Side-chain changes in a minibinder against a Uma2 family endonuclease

The surface we are looking at is a largely hydrophobic patch of strands, proline-rich loops and a flanking helix. It belongs to our target, a Uma2 family endonuclease from Chloroflexota.

The target sequence, possibly one domain of the protein: MTTTAPSATVAAQASPPQAPDAGSINPFPVKLRLPHAVITAGADACEKWFVDLTLANEDAPWVMELNSEGELELTMPPYEPSDEHEGEFFGELRQWNISRGRPGVATASGGAYRLPNGAIRYPDAAWTHADNLHPRPADPPRARRYCPDFVVEIRSTSQSRPSDLTELLNKMQEYMDNGAKLAWLIDPLERAVRIYRAGAAEPEFLADPETLDGEDVLPGFVFEVRRLIFDLGRSDFP

Our starting design, a 78-residue helical minibinder: MSAEIIIKMLEVLLSIMGPVRGIPDEDFERLKEMLKEAKETSSKEAIKEVIREFMDVVGDRNESLKKFLDYLLKSVDR

Backbone model:
Amino acid sequence: MTTTAPSATVAAQASPPQAPDAGSINPFPVKLRLPHAVITAGADACEKWFVDLTLANEDAPWVMELNSEGELELTMPPYEPSDEHEGEFFGELRQWNISRGRPGVATASGGAYRLPNGAIRYPDAAWTHADNLHPRPADPPRARRYCPDFVVEIRSTSQSRPSDLTELLNKMQEYMDNGAKLAWLIDPLERAVRIYRAGAAEPEFLADPETLDGEDVLPGFVFEVRRLIFDLGRSDFP
Amino acid sequence: MSAEIIIKMLEVLLSIMGPVRGIPDEDFERLKEMLKEAKETSSKEAIKEVIREFMDVVGDRNESLKKFLDYLLKSVDR
């Protein structure tokens, strides 16, 4: 909770910046290489630099991540209805986790993970089986130094360009390459889902699916993606 | 975009781009002072001057940053 702008934690307290129109000028992402001395010193130094920067800039009006190439990535925070989508998803994940006796830890969009390749990511939701948890650092909050078993990314209206989708697809593959077992890219703009499975060469593409199944990774978890995400906010007046 | 948001974005960029990144000390200190003045006055012209100087210092070395600064410059009057 050292950054100021993750959409899931403070929606009522801060107005997000206006989203650019679809197909209009969008200046993000901005990529800024870390100092060479920090990159050369390794992943722990990069993490410290990143954490110190985010603590010093808690009110920054953007989302900040660190990629595996030692670049700070600045992106637009999610807008309506993407923050609502994140809430709908995490609520169901949390409820499933509790109903199963808490077999692992679920995190919302404020959870930072340092992947084995050194990237620091904030997946929109994640879950990690208790057997795969790593010790929490003793000092001030730092990124969790492991890849979650399950990751969800929900495409935002601020990510409407084809190049934005390409970057999301690359990030999903990054999670899988770094240890995730199951991942969902939920795309409300196209009403589609891409399912990534450990050991599979390609994700499975689903057009307008009614539900998503947690499979062996989240036994008994069924998420009603059409009702809770794709159809959210389509109420007509009676 | 409000002047306060633009100024905050420039402050964060400057903290990232400090002398460690190979920006000459004189350019960094000049940007820092110009930004301080723009913050104190909230003058659109002062903010534009900071952004233009930022663009000059960045040059062609970082295309995404230059594109972003150009976006901010156009946003000052909006």

The binder covers this patch mainly with helices 1 and 4. All structures, and every rise or fall in binding, are computed rather than measured. Each mutant is built on the current lead, the best design so far, and compared with it.

1. We begin with Phe68His, in binder helix 4, where the phenylalanine rests against target Pro27, Phe28, Val30 and Trp62. Computed binding goes down sharply. The mutant cannot be placed reliably on the target, perhaps because histidine is too polar for this hydrophobic cluster.

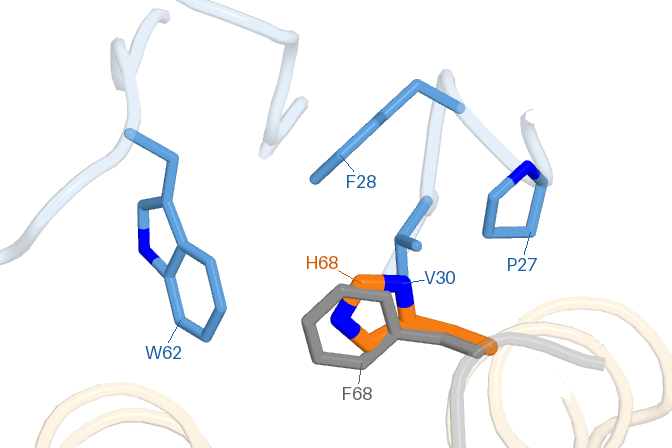
Phe68His beside target Pro27, Phe28, Val30 and Trp62, with the old side chain gray, the new one orange and target residues blue. Each close-up shows one of several predicted models, with close polar atoms joined by dashes; only those that persist from model to model count as bonds in the text.

2. Next come Met9Phe and Ser64Lys. In helix 1, Met9 touches target Pro61 and Trp62; in helix 4, Ser64 hydrogen-bonds to the backbone of target Lys31. Predicted binding is much weaker, with no trustworthy arrangement of the complex. Added bulk or a lost hydrogen bond could be responsible.

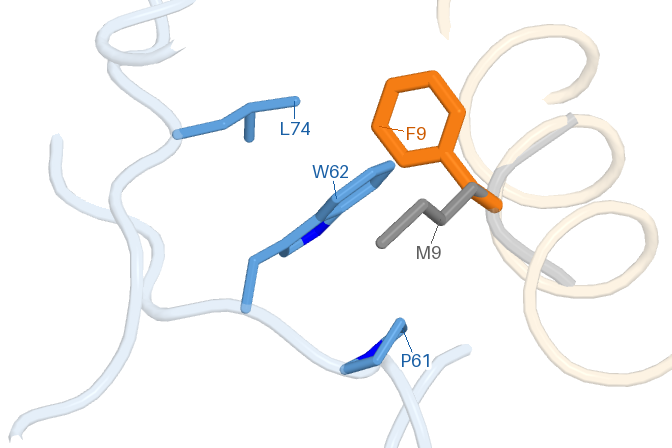
Met9Phe overlaid on the earlier pose, near target Pro61, Trp62 and Leu74.

3. Leu13Lys and Ile16Thr alter helix 1, where Leu13 meets target Trp62 and Ile16 meets target Leu32, Leu53 and Leu72. The pair is predicted to be strongly deleterious. No convincing binding mode emerges, plausibly because a charge and a hydroxyl are costly to bury here.

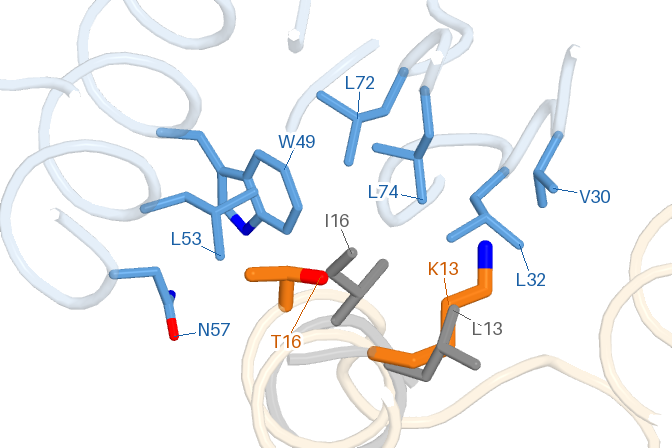
Leu13Lys and Ile16Thr overlaid on the earlier pose, near target Leu32, Leu53, Leu72 and Leu74.

4. Leu13Val, on its own, replaces that leucine beside target Trp62. Computed binding goes down. Valine makes no lasting contact, the binder shifts, and its Asn62 loses a hydrogen bond to the backbone of target Lys31. Leucine's reach may help seat the helix.

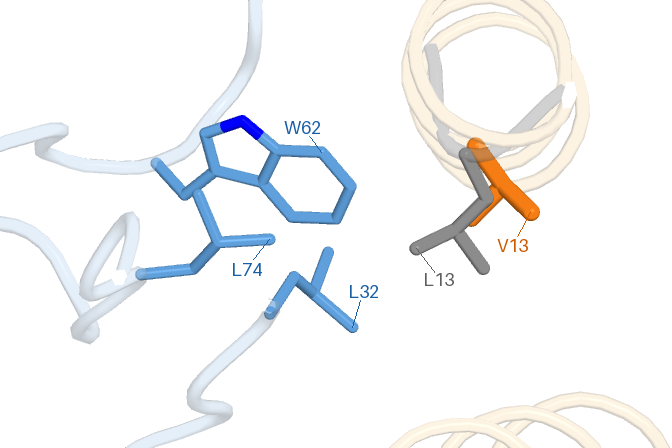
Leu13Val with target Leu32, Trp62 and Leu74.

5. Pro19Phe replaces a helix 1 proline that has no stable contact with the target. Predicted binding is much stronger, and this mutant replaces the starting design as the current lead. Phe19 lies against target Trp49, Asp52, Leu53 and Ala56, and its backbone hydrogen-bonds to that tryptophan. Covering this target helix probably outweighs the contacts that binder Ile16 and Leu65 lose with target Leu32.

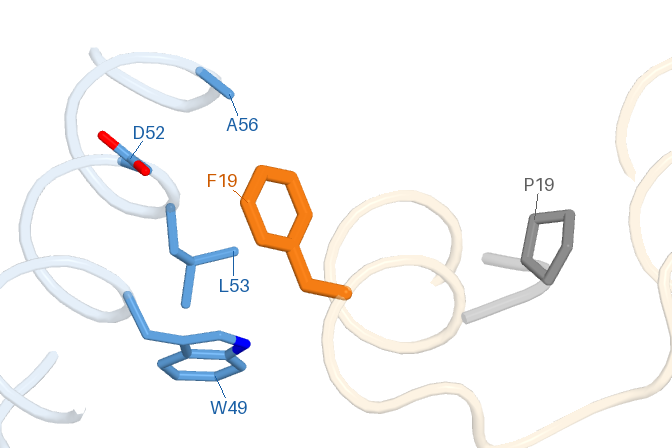
Pro19Phe with target Trp49, Asp52, Leu53 and Ala56, the old binder overlaid on the new pose.

6. Met9Phe now comes alone, at the methionine touching target Pro61 and Trp62. It is far inferior by the score. The ring touches the same residues, so the contacts explain little; a flexible chain may simply fit better.

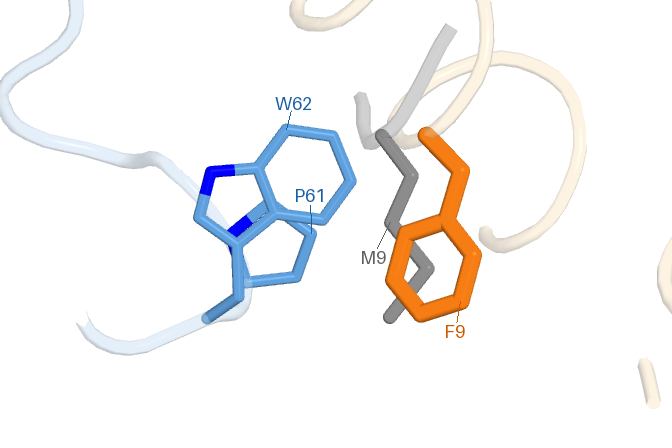
Met9Phe beside target Pro61 and Trp62.

7. Lys74Asn changes a helix 4 lysine with no persistent target contact. Computed binding drops steeply. Asparagine makes none either, and the contacts do not explain the drop. One possibility is asparagine's lower tendency to form a helix.

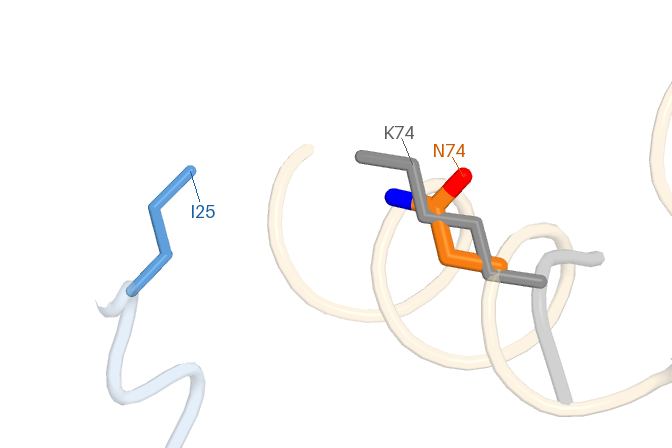
Lys74Asn with target Ile25.

8. Consider Val12Ile with Ile16Leu. Val12 sits against target Asn57, Ala60, Pro61 and Trp62, and Ile16 now against target Leu53, Trp62, Leu72 and Leu74. Predicted binding is far weaker. Ile12 loses target Pro61, while Leu16 trades target Leu72 for Leu32 and Met64. Both remain hydrophobic, which suggests that shape matters at one or both positions.

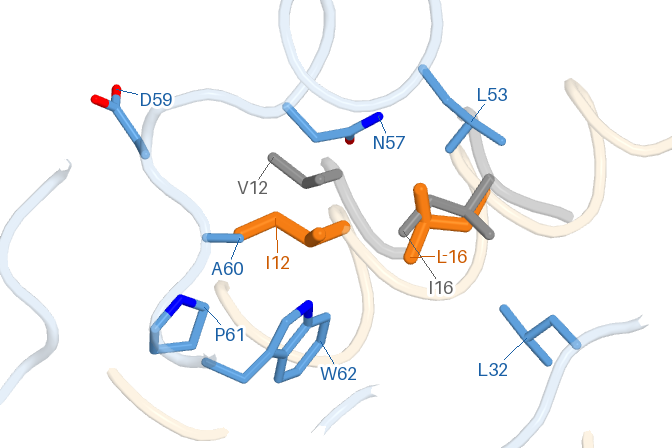
Val12Ile and Ile16Leu with target Leu32, Leu53, Asn57, Ala60 and Trp62.

9. Leu65Ile joins Phe68His in helix 4, where Leu65 touches target Val30 and Phe68 occupies the cluster around target Phe28. The combination is predicted to be highly deleterious. His68 keeps the ring's neighbors and Ile65 adds target Leu32, but binder Asn62 loses its hydrogen bond. Histidine is the natural suspect, given its earlier result alone.

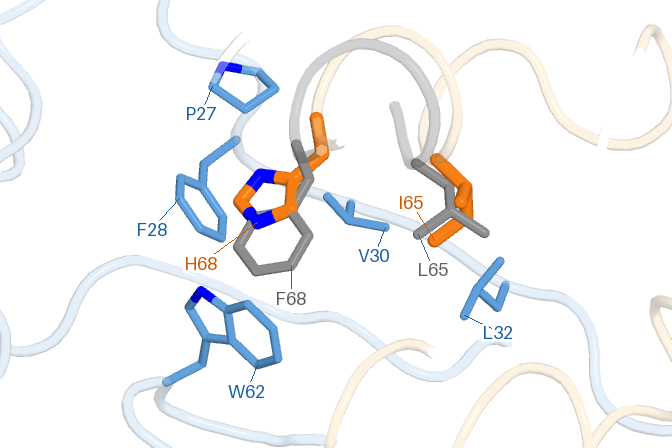
Leu65Ile and Phe68His with target Phe28, Val30, Leu32 and Trp62.

10. Phe19Met and Val20Ala change neighbors that both touch target Trp49. Computed binding falls a long way. Met19 loses target Ala56 and the backbone hydrogen bond, while Ala20 leaves the tryptophan for target Pro35. Together they probably cover the target helix less well.

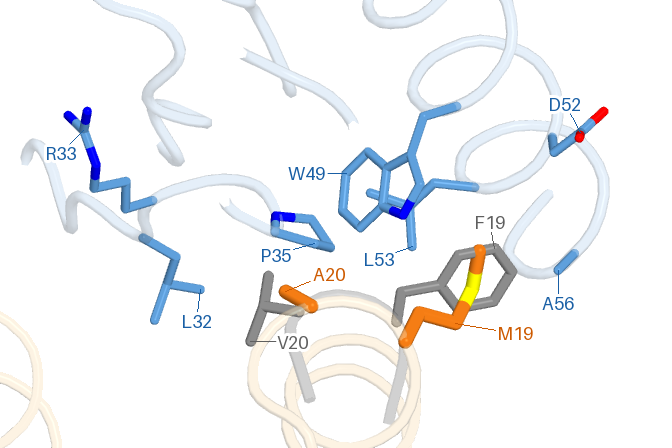
Phe19Met and Val20Ala with target Pro35, Trp49, Leu53 and Ala56.

11. Val20Tyr puts a ring where valine meets target Trp49. By the score, this mutant is far inferior. Yet tyrosine keeps that contact, touches target Leu32 through Pro35, and hydrogen-bonds to the backbone of target Leu32 and Arg33. Its bulk may displace helix 1, since binder Val12 loses target Pro61 and binder Ile16 loses target Trp62.

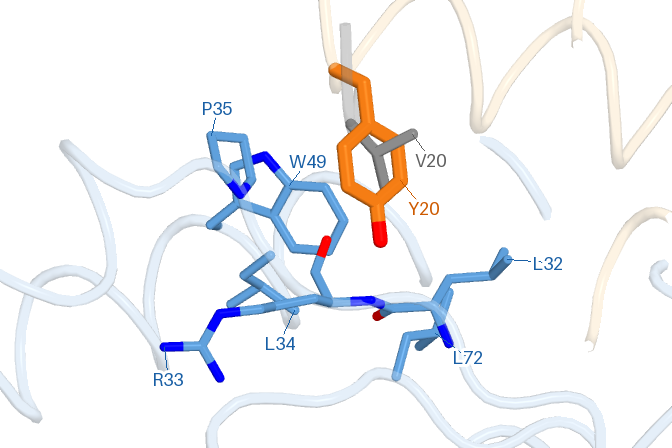
Val20Tyr with target Leu32, Arg33, Pro35 and Trp49.

12. Phe19Tyr adds a hydroxyl to the ring lying on target Trp49, Asp52, Leu53 and Ala56. Predicted binding is much weaker. The aspartate contact and backbone hydrogen bond disappear, and binder Val20 leaves target Trp49. Accommodating the hydroxyl may force the ring to sit differently.

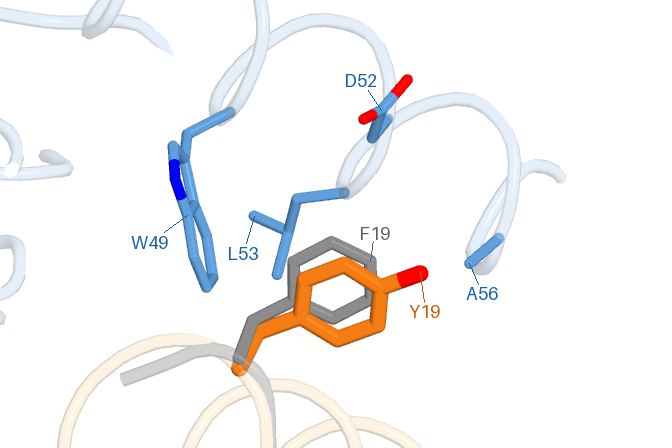
Phe19Tyr beside target Trp49, Asp52, Leu53 and Ala56.

13. Asn62Gln and Ser64Val alter a loop residue and a nearby helix 4 residue, both hydrogen-bonded to the backbone of target Lys31. Computed binding goes down heavily. Gln62 has no settled contact, and Val64 rests on target Val30. The target strand seems to need short polar partners.

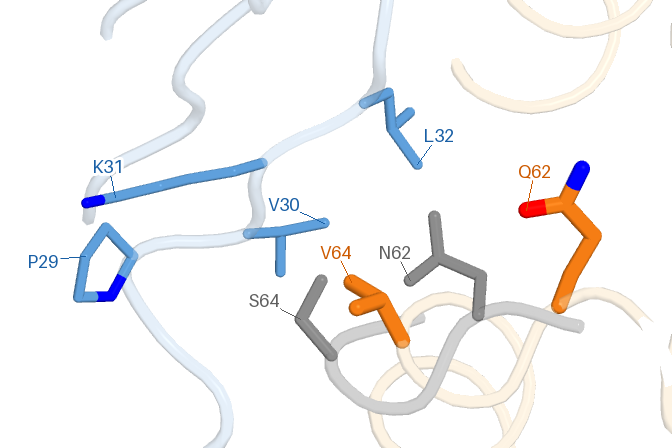
Asn62Gln and Ser64Val along target Pro29, Val30, Lys31 and Leu32.

14. Ser64Lys and Leu65Arg replace the serine bonded to target Lys31 and the leucine on target Val30. They are predicted to be severely deleterious, and the binder's placement becomes uncertain. Long, positive side chains likely suit neither the close backbone bond nor the hydrophobic contact.

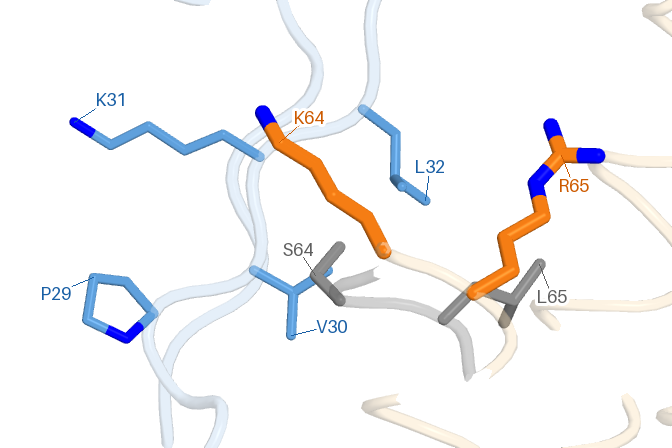
Ser64Lys and Leu65Arg with target Pro29, Val30, Lys31 and Leu32.

15. Now take Val12Pro with Leu65His, at the valine beside target Asn57, Ala60, Pro61 and Trp62 and the leucine on target Val30. Predicted binding is far weaker. Pro12 keeps only target Ala60 and Trp62, His65 moves to target Leu32, and binder Lys8 loses its salt bridge to target Asp59. Proline may distort helix 1, though histidine could also contribute.

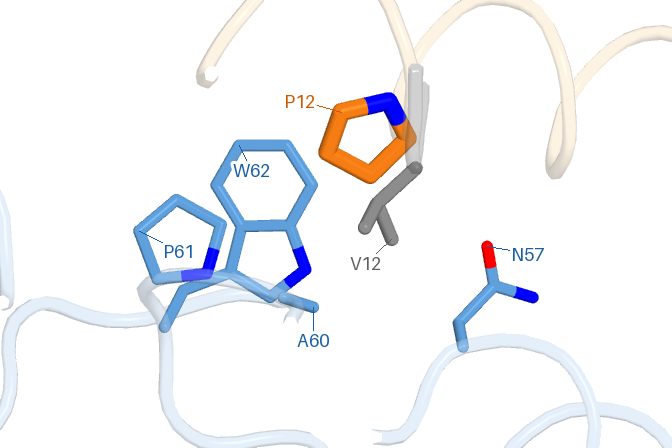
Val12Pro with target Asn57, Ala60, Pro61 and Trp62.

16. Ser64Val, by itself, replaces the serine bonded to the backbone of target Lys31. The mutant is greatly inferior by the score. Valine touches target Val30 but has no hydroxyl to offer, and binder Asn62 loses its hydrogen bond too. The serine may therefore help hold its neighbor against the strand.

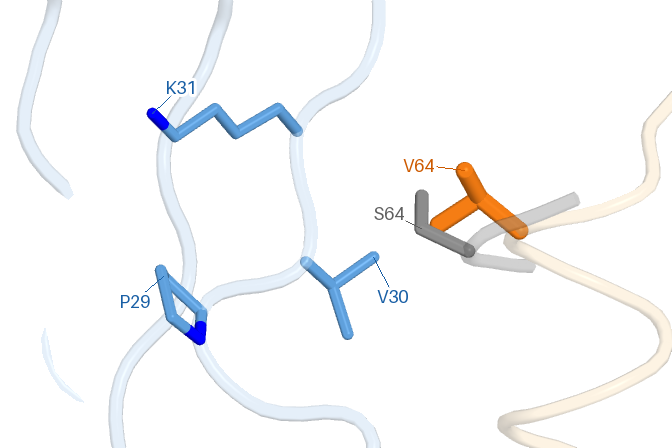
Ser64Val beside target Pro29, Val30 and Lys31.

17. Val12Ser and Val20Ile change the valine by target Asn57, Ala60, Pro61 and Trp62 and the valine on target Trp49. Computed binding goes up, making this the current lead. Ser12 hydrogen-bonds to target Asn57 and Trp62, while Ile20 stays on target Trp49. Binder Met9 gains target Met76 and binder Ser64 bonds to the backbone of target Pro29, although binder Lys8 loses its salt bridge. New hydrogen bonds or fuller packing could explain the gain; we cannot separate the changes.

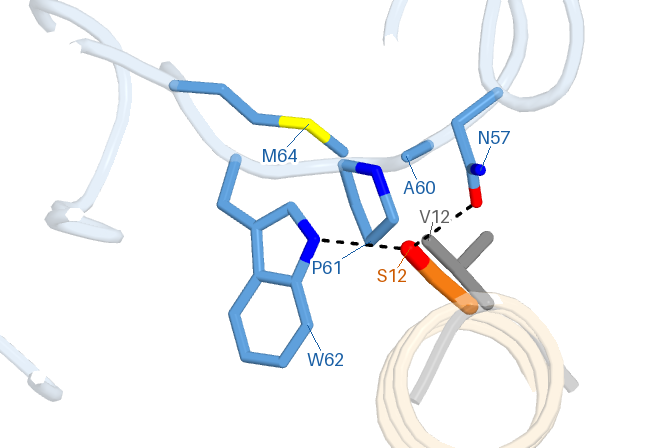
Val12Ser with target Asn57, Ala60, Pro61 and Trp62.

18. Leu72Phe and Lys74Ala alter binder helix 4, where the leucine has no regular target contact and the lysine just grazes target Gly23. Predicted binding is weaker, so neither change is kept. Phe72 only brushes target Phe28, and Ala74 has no lasting contact. Binder Ile16 trades target Trp62 and Leu72 for Leu32 and Met64, and binder Phe19 loses its backbone hydrogen bond, so the cost may be indirect.

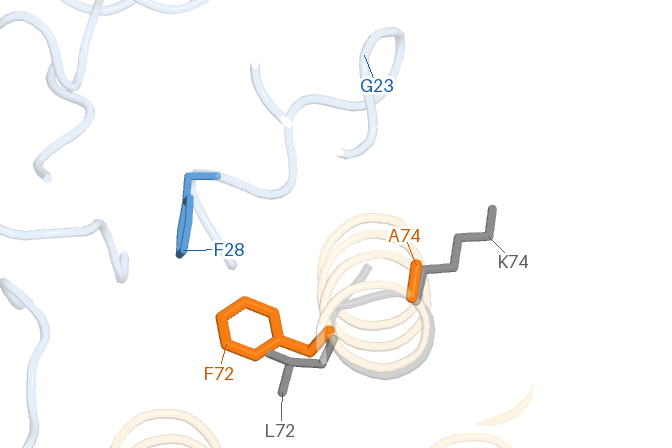
Leu72Phe and Lys74Ala with target Gly23 and Phe28.

The best design overall is mutant 17, carrying Val12Ser, Pro19Phe and Val20Ile. Its predicted binding is much stronger than the starting design's, and its interface is modelled with confidence.

Its sequence: MSAEIIIKMLESLLSIMGFIRGIPDEDFERLKEMLKEAKETSSKEAIKEVIREFMDVVGDRNESLKKFLDYLLKSVDR

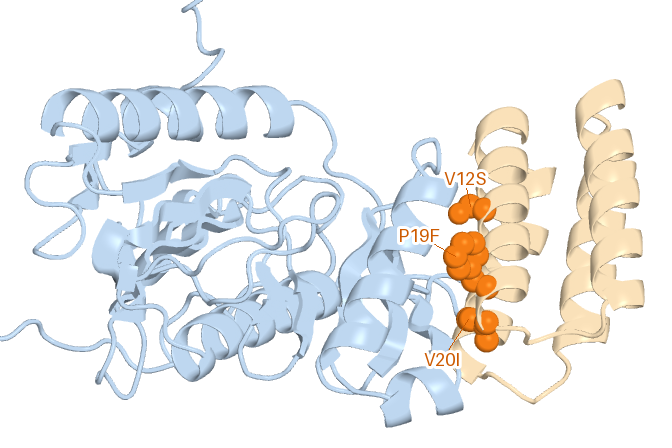
The final complex, with the target pale blue, the binder pale orange and side chains that differ from the start as orange spheres.

So what does this target want? On binder helix 1, the predictions favor phenylalanine at 19 against the helix bearing target Trp49, supported by methionine at 9, leucine at 13 and isoleucine at 16 around target Trp62. They also favor, as a pair, a hydrogen-bonding serine at 12 and isoleucine at 20. In and near helix 4, they favor short polar side chains, Asn62 and Ser64, at the backbone of target Lys31, and phenylalanine at 68 in the hydrophobic cluster. Leucine stays at 65, although positions 16, 62 and 65 are only ever changed alongside others.

The predictions argue against aromatic bulk at 9 or 20, more polar rings at 19 or 68, and valine at 13 or 64. Combinations that bring charge onto the hydrophobic face or proline into position 12 also fare poorly, as does asparagine at 74, away from the main contacts. In these models, fit appears to matter more than simply touching more of the target.